Biochemist: The target is a nucleotidyltransferase from Bacteria candidate phyla, possibly just one domain of it.

Target: MNNALESITDDFNKALNRLSEALELAPTRIHKDATIQRFEFCFELSWKTIKLFLNNQGIECKSPRDCFRRAADYGLIDNPARWFDFLDARNLIAHTYNIKTADKIYKKAAIFRKNAQKLLNELKEQ

Starting nanobody, numbered sequentially along the chain: QVQLVESGGGVVQPGRSLRLSCAASGSGFSIIVMGWYRQAPGKQRELVASIISASGHTNYADSVKGRFTISRDNSKNTMYLQMNSLKPEDTAVYYCYAPARRLGSTTEKGVSKYWGQGTQVTVSS

Here is the predicted structure of the unmutated complex.
């Protein structure tokens, strides 16, 4: 693993730990807001880490959707459709943030944490 | 384990064509990606083209888009690189590359990365 890939993978790991910590707190409105911010940051690192990893294998991807498809092709993730759902949740943050959408995103963040941990473990085995 | 054997290199004039082949053989592995890299004297090895086994998805370096076509035989672990409109800048040793997932035994998971011996392509006027 080269220095750039090692560095972004480490950043992804740290972001996932911070997301996990927020998810362990009582689900007050403030704690949910913190979780959503950490989810957004962790999600961005997840697909950018995938992008750099795949590039090192001769595979280019230019968008989150493309990168999730190529990651599934490579075997880094099981099901790109779940990751498309995470992308949809991330996009709700940018467009409309209210109590209903925040609760929807919070639930997705919990699911994302588990899938992101599996991805991180797979990346470390490469 | 996987063995990669390139063929089809040679000396040609600018504007002509060559077709490279990479035959993969072996057992106990599933090829994930097959790709062509090239290395010119004094330069770093660079990606030329790749094809993903599962999807057939292809990727090309900007310098070869529209001139080179990567393909794979449906029934074989053989990859081809059709190189048209060759330029002196395409002169290099071309290497086949294939990351492959281990099959069978569950005691070790992993991806092994295999390289061919290389084939020389020389484009001279």
């Amino acid at each position: 693993m080269n220095n750039a890939l090692e560095s972004i993978t480490d950043d992804f790991n740290k972001a996932l730990n911070r997301l996990s910590e927020a998810l362990e707190l009582a689900p007050t409105r403030i704690h949910k807001d913190a979780t959503i911010q950490r989810f957004e940051f962790c999600f961005e690192l997840s697909w950018k880490t995938i992008k750099l990893f795949l590039n090192n294998q001769g595979i280019e991807c230019k968008s989150p959707r493309d990168c999730f498809r190529r990651a599934a092709d490579y075997g880094l993730i099981d099901n790109p459709a779940r990751w498309f759902d995470f992308l949809d949740a991330r996009n709700l943050i940018a467009h409309t943030y209210n109590i209903k959408t925040a609760d929807k995103i919070y639930k997705k963040a919990a699911i994302f944490r588990k899938n992101a941990q599996k991805l991180l473990n797979e990346l470390k085995e490469q | 384990q996987v063995q990669l054997v390139e063929s089809g290199g040679g000396v040609v004039q600018p504007g002509r064509s060559l077709r490279l082949s990479c035959a993969a053989s072996g057992s106990g592995f599933s090829i994930i990606v097959m790709g062509w890299y090239r290395q010119a004297p004094g330069k770093q090895r660079e990606l030329v083209a790749s094809i993903i086994s599962a999807s057939g998805h292809t990727n090309y370096a900007d310098s070869v888009k529209g001139r080179f076509t990567i393909s794979r035989d449906n029934s074989k672990n053989t990859m081809y690189l059709q190189m048209n409109s060759l330029k002196p800048e395409d002169t290099a040793v071309y290497y086949c590359y294939a990351p492959a997932r281990r099959l069978g035994s569950t005691t070790e998971k992993g991806v092994s990365k295999y390289w061919g011996q290389g084939t020389q392509v020389t484009v001279s006027s």

All structures and binding outcomes here are computed, not measured.

What happens when the nanobody takes S50D and S55E, both in CDR2?

Structural biologist: This mutant is predicted to bind far worse than the starting design, with no reliable placement on the target. S50 originally hydrogen-bonds to the backbone of target G58, and S55 to target D73. A glutamate could repel D73, and an aspartate cannot normally donate a hydrogen bond, so either change could be responsible.

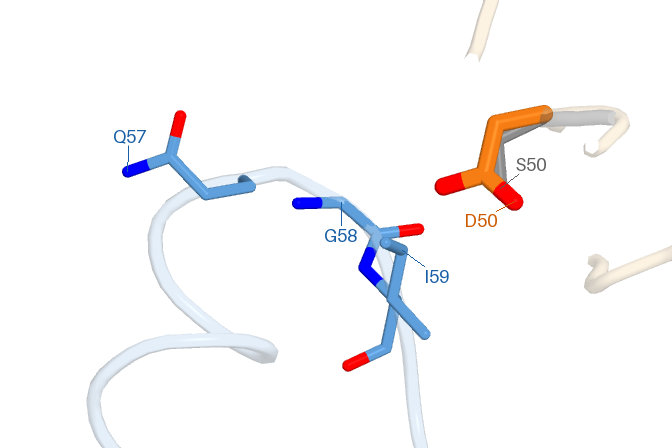
S50D near target Q57, G58 and I59, with the mutant laid onto the earlier pose; old side chains in close-ups are gray, new ones orange and target residues blue. These views use one predicted model apiece and draw its polar contacts as dashes; the text counts only contacts that most of the models share.

Biochemist: What about V111I in CDR3?

Structural biologist: It is computed to be strongly unfavorable. The valine only grazes target Y74, yet isoleucine leaves the binding mode uncertain. So light a contact does not explain so large an effect.

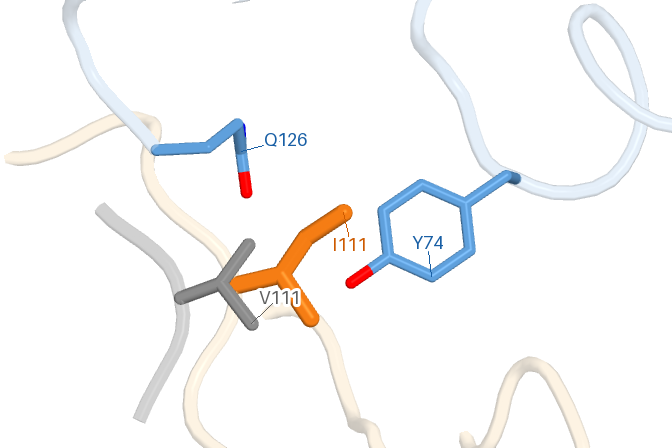
V111I with target Y74 and Q126.

Biochemist: And S50N in CDR2 with Y97Q at the base of CDR3?

Structural biologist: The mutant is expected to be a much weaker binder. S50 and Y97 hydrogen-bond to neighboring target residues, G58 and Q57, and no convincing complex forms once they are replaced. Amides can make such bonds too, but their different reach may not suit these sites.

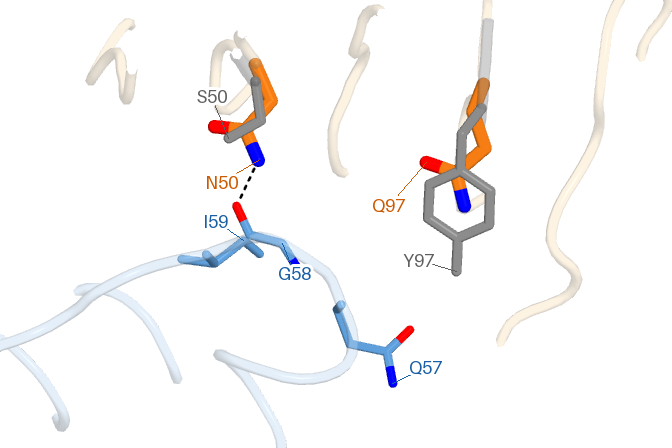
S50N and Y97Q with target Q57, G58 and I59.

Biochemist: How does V111T compare?

Structural biologist: Predicted binding is essentially unchanged, so the starting design remains the incumbent. Threonine brushes target Y74 just as valine does. The two are nearly the same shape, which suggests that shape matters more than polarity here.

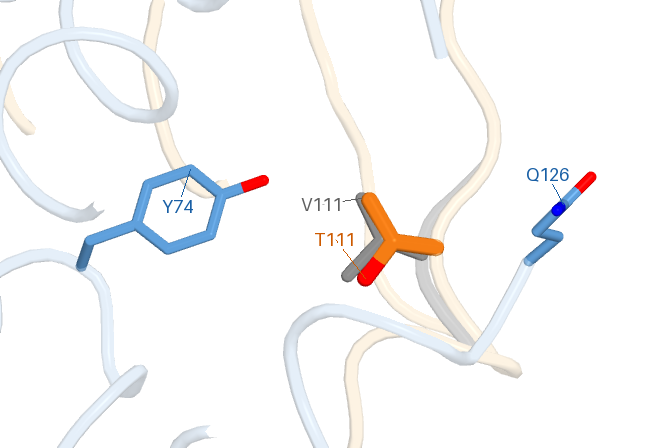
V111T with target Y74 and Q126.

Biochemist: Suppose V33S in CDR1 is paired with S50N.

Structural biologist: The modelled interface deteriorates severely, and the nanobody finds no dependable position. V33 lies against target I59, a hydrophobic contact that serine is poorly equipped to make. The bond from S50 to target G58 is also at stake, so the causes cannot be separated.

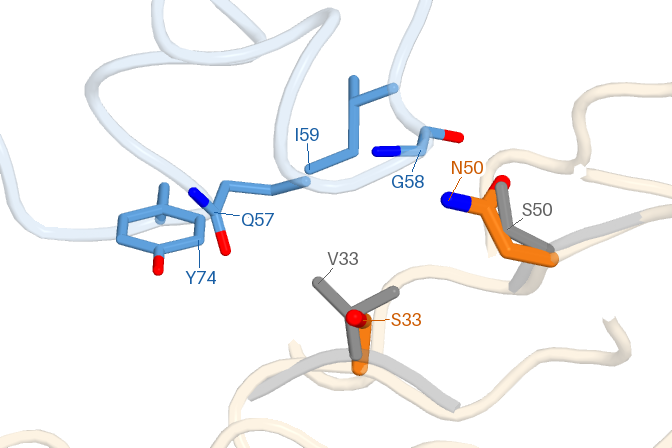
V33S and S50N near target Q57, G58, I59 and Y74, with the mutant laid onto the earlier pose.

Biochemist: What do H57Y in CDR2 and K113E in CDR3 do?

Structural biologist: Together they are predicted to weaken binding greatly. The nanobody's H57 rests on target R70, and K113 skims target Q57. With a larger ring and a reversed charge, the complex is too uncertain to show which change matters.

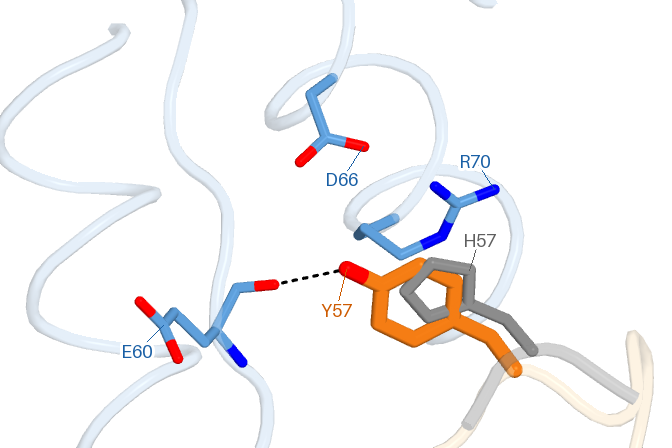
H57Y with target E60, D66 and R70.

Biochemist: And R101H in CDR3?

Structural biologist: That is expected to give a far weaker binder. R101 hydrogen-bonds to the backbone of target Y74, whereas the histidine mutant has no trustworthy docking arrangement. Histidine is shorter and mostly uncharged, so it may be unable to stand in for arginine.

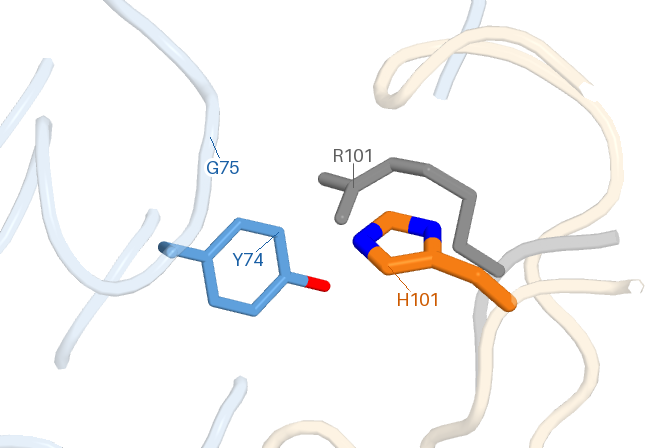
R101H with target Y74 and G75.

Biochemist: What comes of L103E and E108L, both in CDR3?

Structural biologist: The mutant is predicted to bind better and becomes the incumbent. Neither original residue has a lasting target contact, and E103 has none either. L108, however, settles among target F53, Y74, L76, E122 and Q126, and its backbone hydrogen-bonds to E122. The nanobody's P99 also comes to lie against Y74. Leucine plausibly suits this partly hydrophobic patch better than glutamate, which could be repelled by E122, although neither change is tested alone.

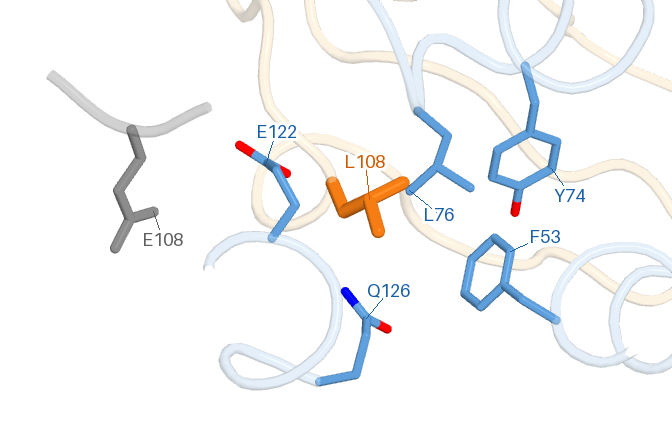
E108L with target F53, Y74, L76, E122 and Q126, the old binder laid onto the new pose.

Biochemist: On that background, what about N59Y in CDR2 with V111Y?

Structural biologist: The pair is computed to be unfavorable. Y59 lies against target E60, as the asparagine does. Y111 makes fuller contact with target Y74 and hydrogen-bonds to its backbone. But the nanobody loses P99's contact with Y74, R101's bond to that backbone and a bond from K113 to target Q57. The extra bulk may gain contacts at its neighbors' expense.

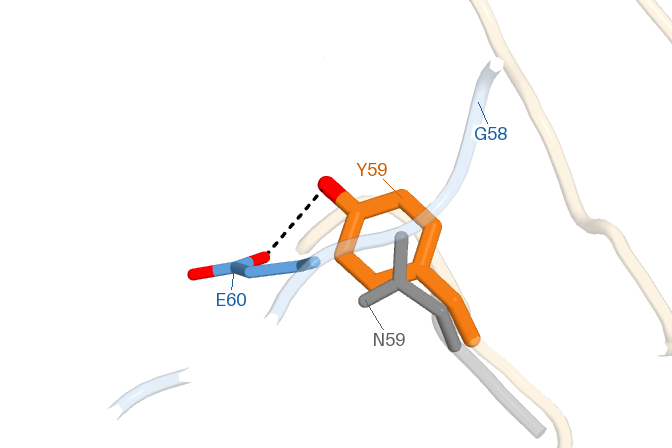
N59Y with target G58 and E60.

Biochemist: How does I32L in CDR1 fare?

Structural biologist: The modelled interface improves, making this the new incumbent. Both side chains sit against target Y74, and leucine's branching, farther from the backbone, may fit the ring better. The nanobody's P99, R101 and L108 all lose contacts with Y74, though, so the contacts alone do not account for the gain.

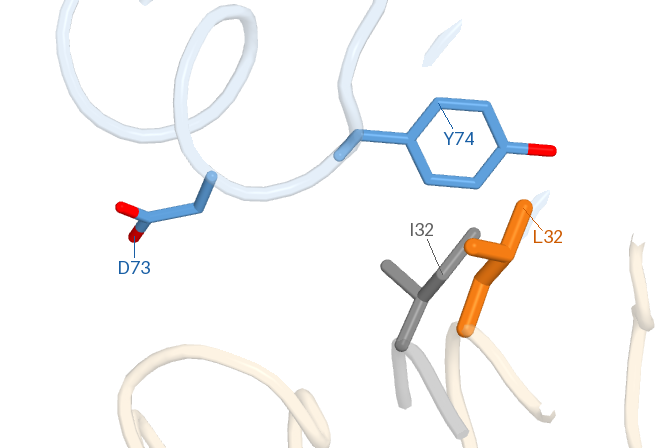
I32L with target D73 and Y74.

Biochemist: And N59S with T107R in CDR3?

Structural biologist: The mutant is expected to bind about as well as the incumbent, which stays. S59 keeps the asparagine's hydrogen bond to the backbone of target E60 but gives up its packing against I59 and E60. Where T107 scarcely reaches target E122, R107 forms salt bridges with E122 and E125. Gain and loss may cancel, or exposed salt bridges may simply add little.

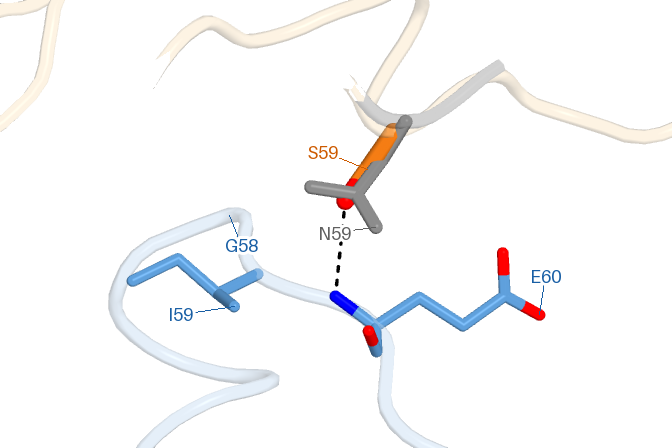
N59S with target G58, I59 and E60.

Biochemist: What does L32V do?

Structural biologist: It is predicted to weaken binding. Valine still meets target Y74, and the nanobody's P99, L108 and V111 gain contact with that residue. K65 in the framework also moves away from the like-charged target K62. None of this explains a loss, but valine, branched at the same carbon as isoleucine and smaller still, may cover the ring less well than leucine.

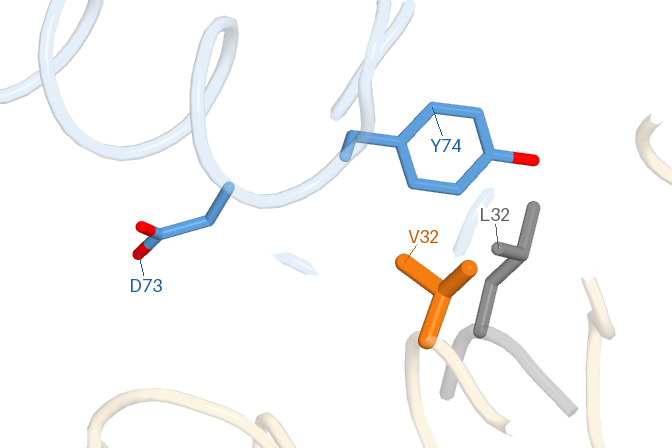
L32V with target D73 and Y74.

Biochemist: What about H57Y alone?

Structural biologist: The computed effect is about neutral. Tyrosine lies against target R70 as histidine does, and adds a hydrogen bond to the backbone of target E60. Either ring seems adequate beside the arginine, and the incumbent keeps H57.

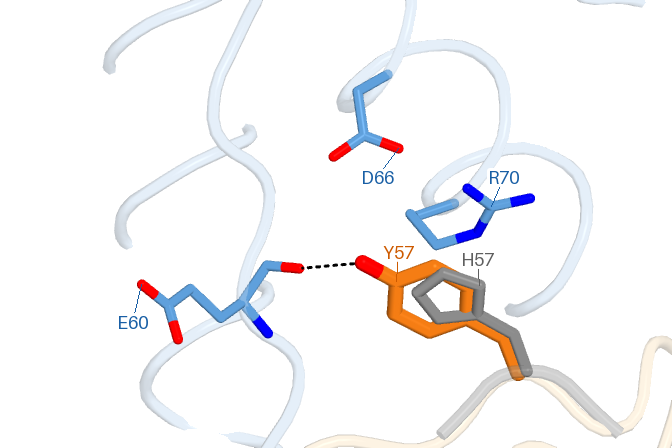
H57Y with target E60, D66 and R70.

Biochemist: And V33I together with V111P?

Structural biologist: This mutant is predicted to bind much worse, with no credible bound arrangement. In the incumbent, V33 nestles against target I59 and Y74, while V111 just brushes Y74. Isoleucine might crowd the first site, or proline might distort CDR3.

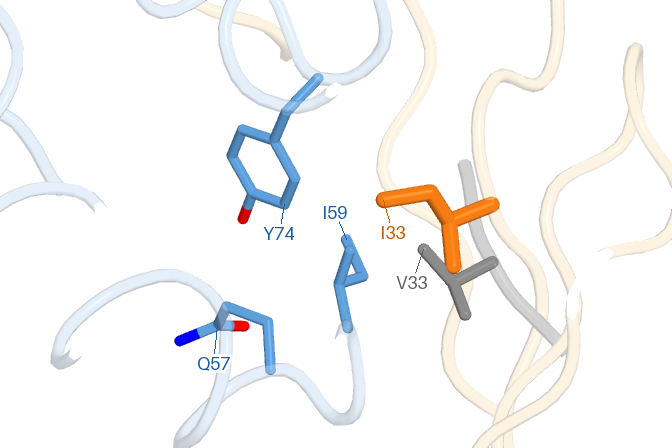
V33I with target Q57, I59 and Y74.

Biochemist: How about V33T?

Structural biologist: It is computed to be highly unfavorable. Valine's close fit against target I59 and Y74 dwindles to a light touch, even though the nanobody's P99 and L108 regain contact with Y74. Threonine keeps the shape but trades a methyl for a hydroxyl, so this position appears to need a nonpolar side chain.

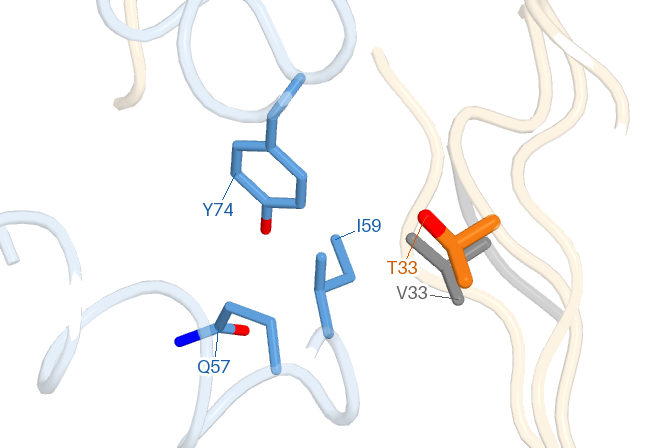
V33T with target Q57, I59 and Y74.

Biochemist: What do H57Y and K113E do to the present incumbent?

Structural biologist: Predicted binding stays about level, and neither is carried forward. Y57 keeps the contact with target R70. E113 hydrogen-bonds to target Q57, whereas the lysine only skims N56 and Q57, and L108 also reaches target L123. The same pair is far more damaging in the starting design, so the changes adopted since may make the interface more tolerant.

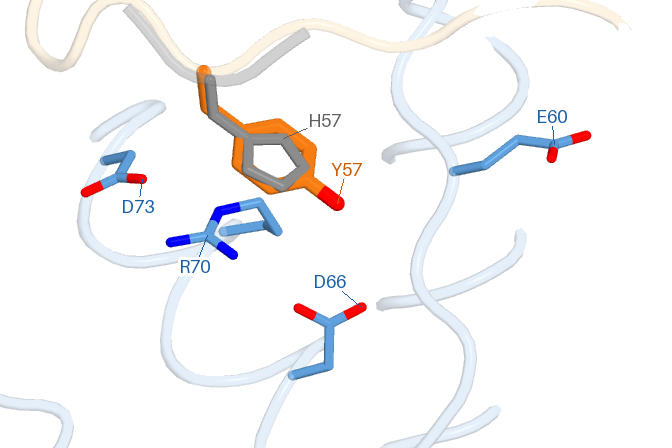
H57Y with target E60, D66, R70 and D73.

Biochemist: And A54K in CDR2 with P99D in CDR3?

Structural biologist: The mutant is expected to be a much stronger binder and takes over as incumbent. A54 hardly reaches target D73, but K54 lies against it, bringing a complementary charge though no evident salt bridge. P99 only grazes target Q57 and Y74, whereas D99 presses against Y74 and hydrogen-bonds to it, plausibly through the tyrosine hydroxyl. Y97 gains a bond to the backbone of Q57, and K113 also bonds to Q57. The credit cannot be divided between the two changes.

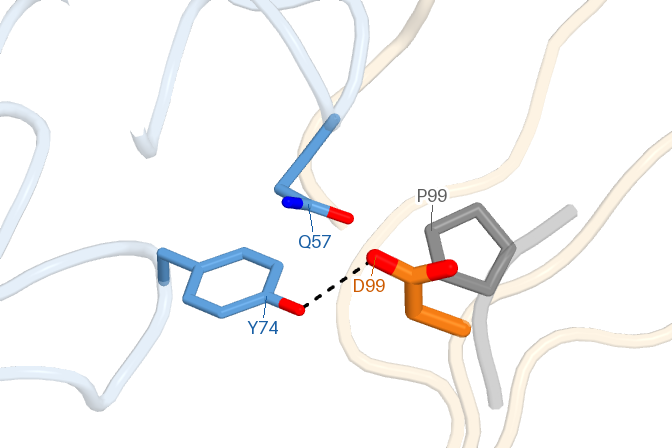
P99D with target Q57 and Y74.

Biochemist: Which design is best overall?

Structural biologist: That last mutant, carrying I32L, A54K, P99D, L103E and E108L. It is predicted to bind far better than the start, and its interface is modelled with confidence.

Final nanobody: QVQLVESGGGVVQPGRSLRLSCAASGSGFSILVMGWYRQAPGKQRELVASIISKSGHTNYADSVKGRFTISRDNSKNTMYLQMNSLKPEDTAVYYCYADARREGSTTLKGVSKYWGQGTQVTVSS

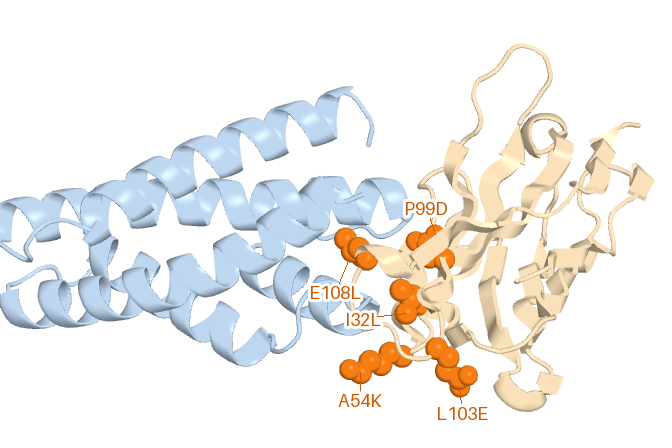
The whole final complex, with the target pale blue, the binder pale orange and side chains that differ from the start as orange spheres.

Biochemist: So what does this target want from a binder?

Structural biologist: The predictions favor a close, mostly nonpolar fit around target Y74 and I59, with leucine at nanobody position 32 and valine at 33. They also favor the designs with L108 in the patch formed by target F53, L76, E122 and Q126, with D99 bonding to Y74, and with K54 beside S55 at target D73, though these changes arrive in pairs.

Along the target's Q57 to E60 stretch, the preferred design keeps hydrogen-bonding side chains: a small serine at 50, asparagine at 59 and tyrosine at 97. Position 101 favors arginine over histidine, and it ends up bonding to the backbone of target G75. Position 57 can present either histidine or tyrosine to target R70.

The predictions argue against a polar residue at 33, valine at 32, and anything larger than valine or threonine at 111. Every mutant that replaces S50 also fares badly, although always with a second change present. Extra hydrogen bonds or salt bridges do not by themselves guarantee better predicted binding.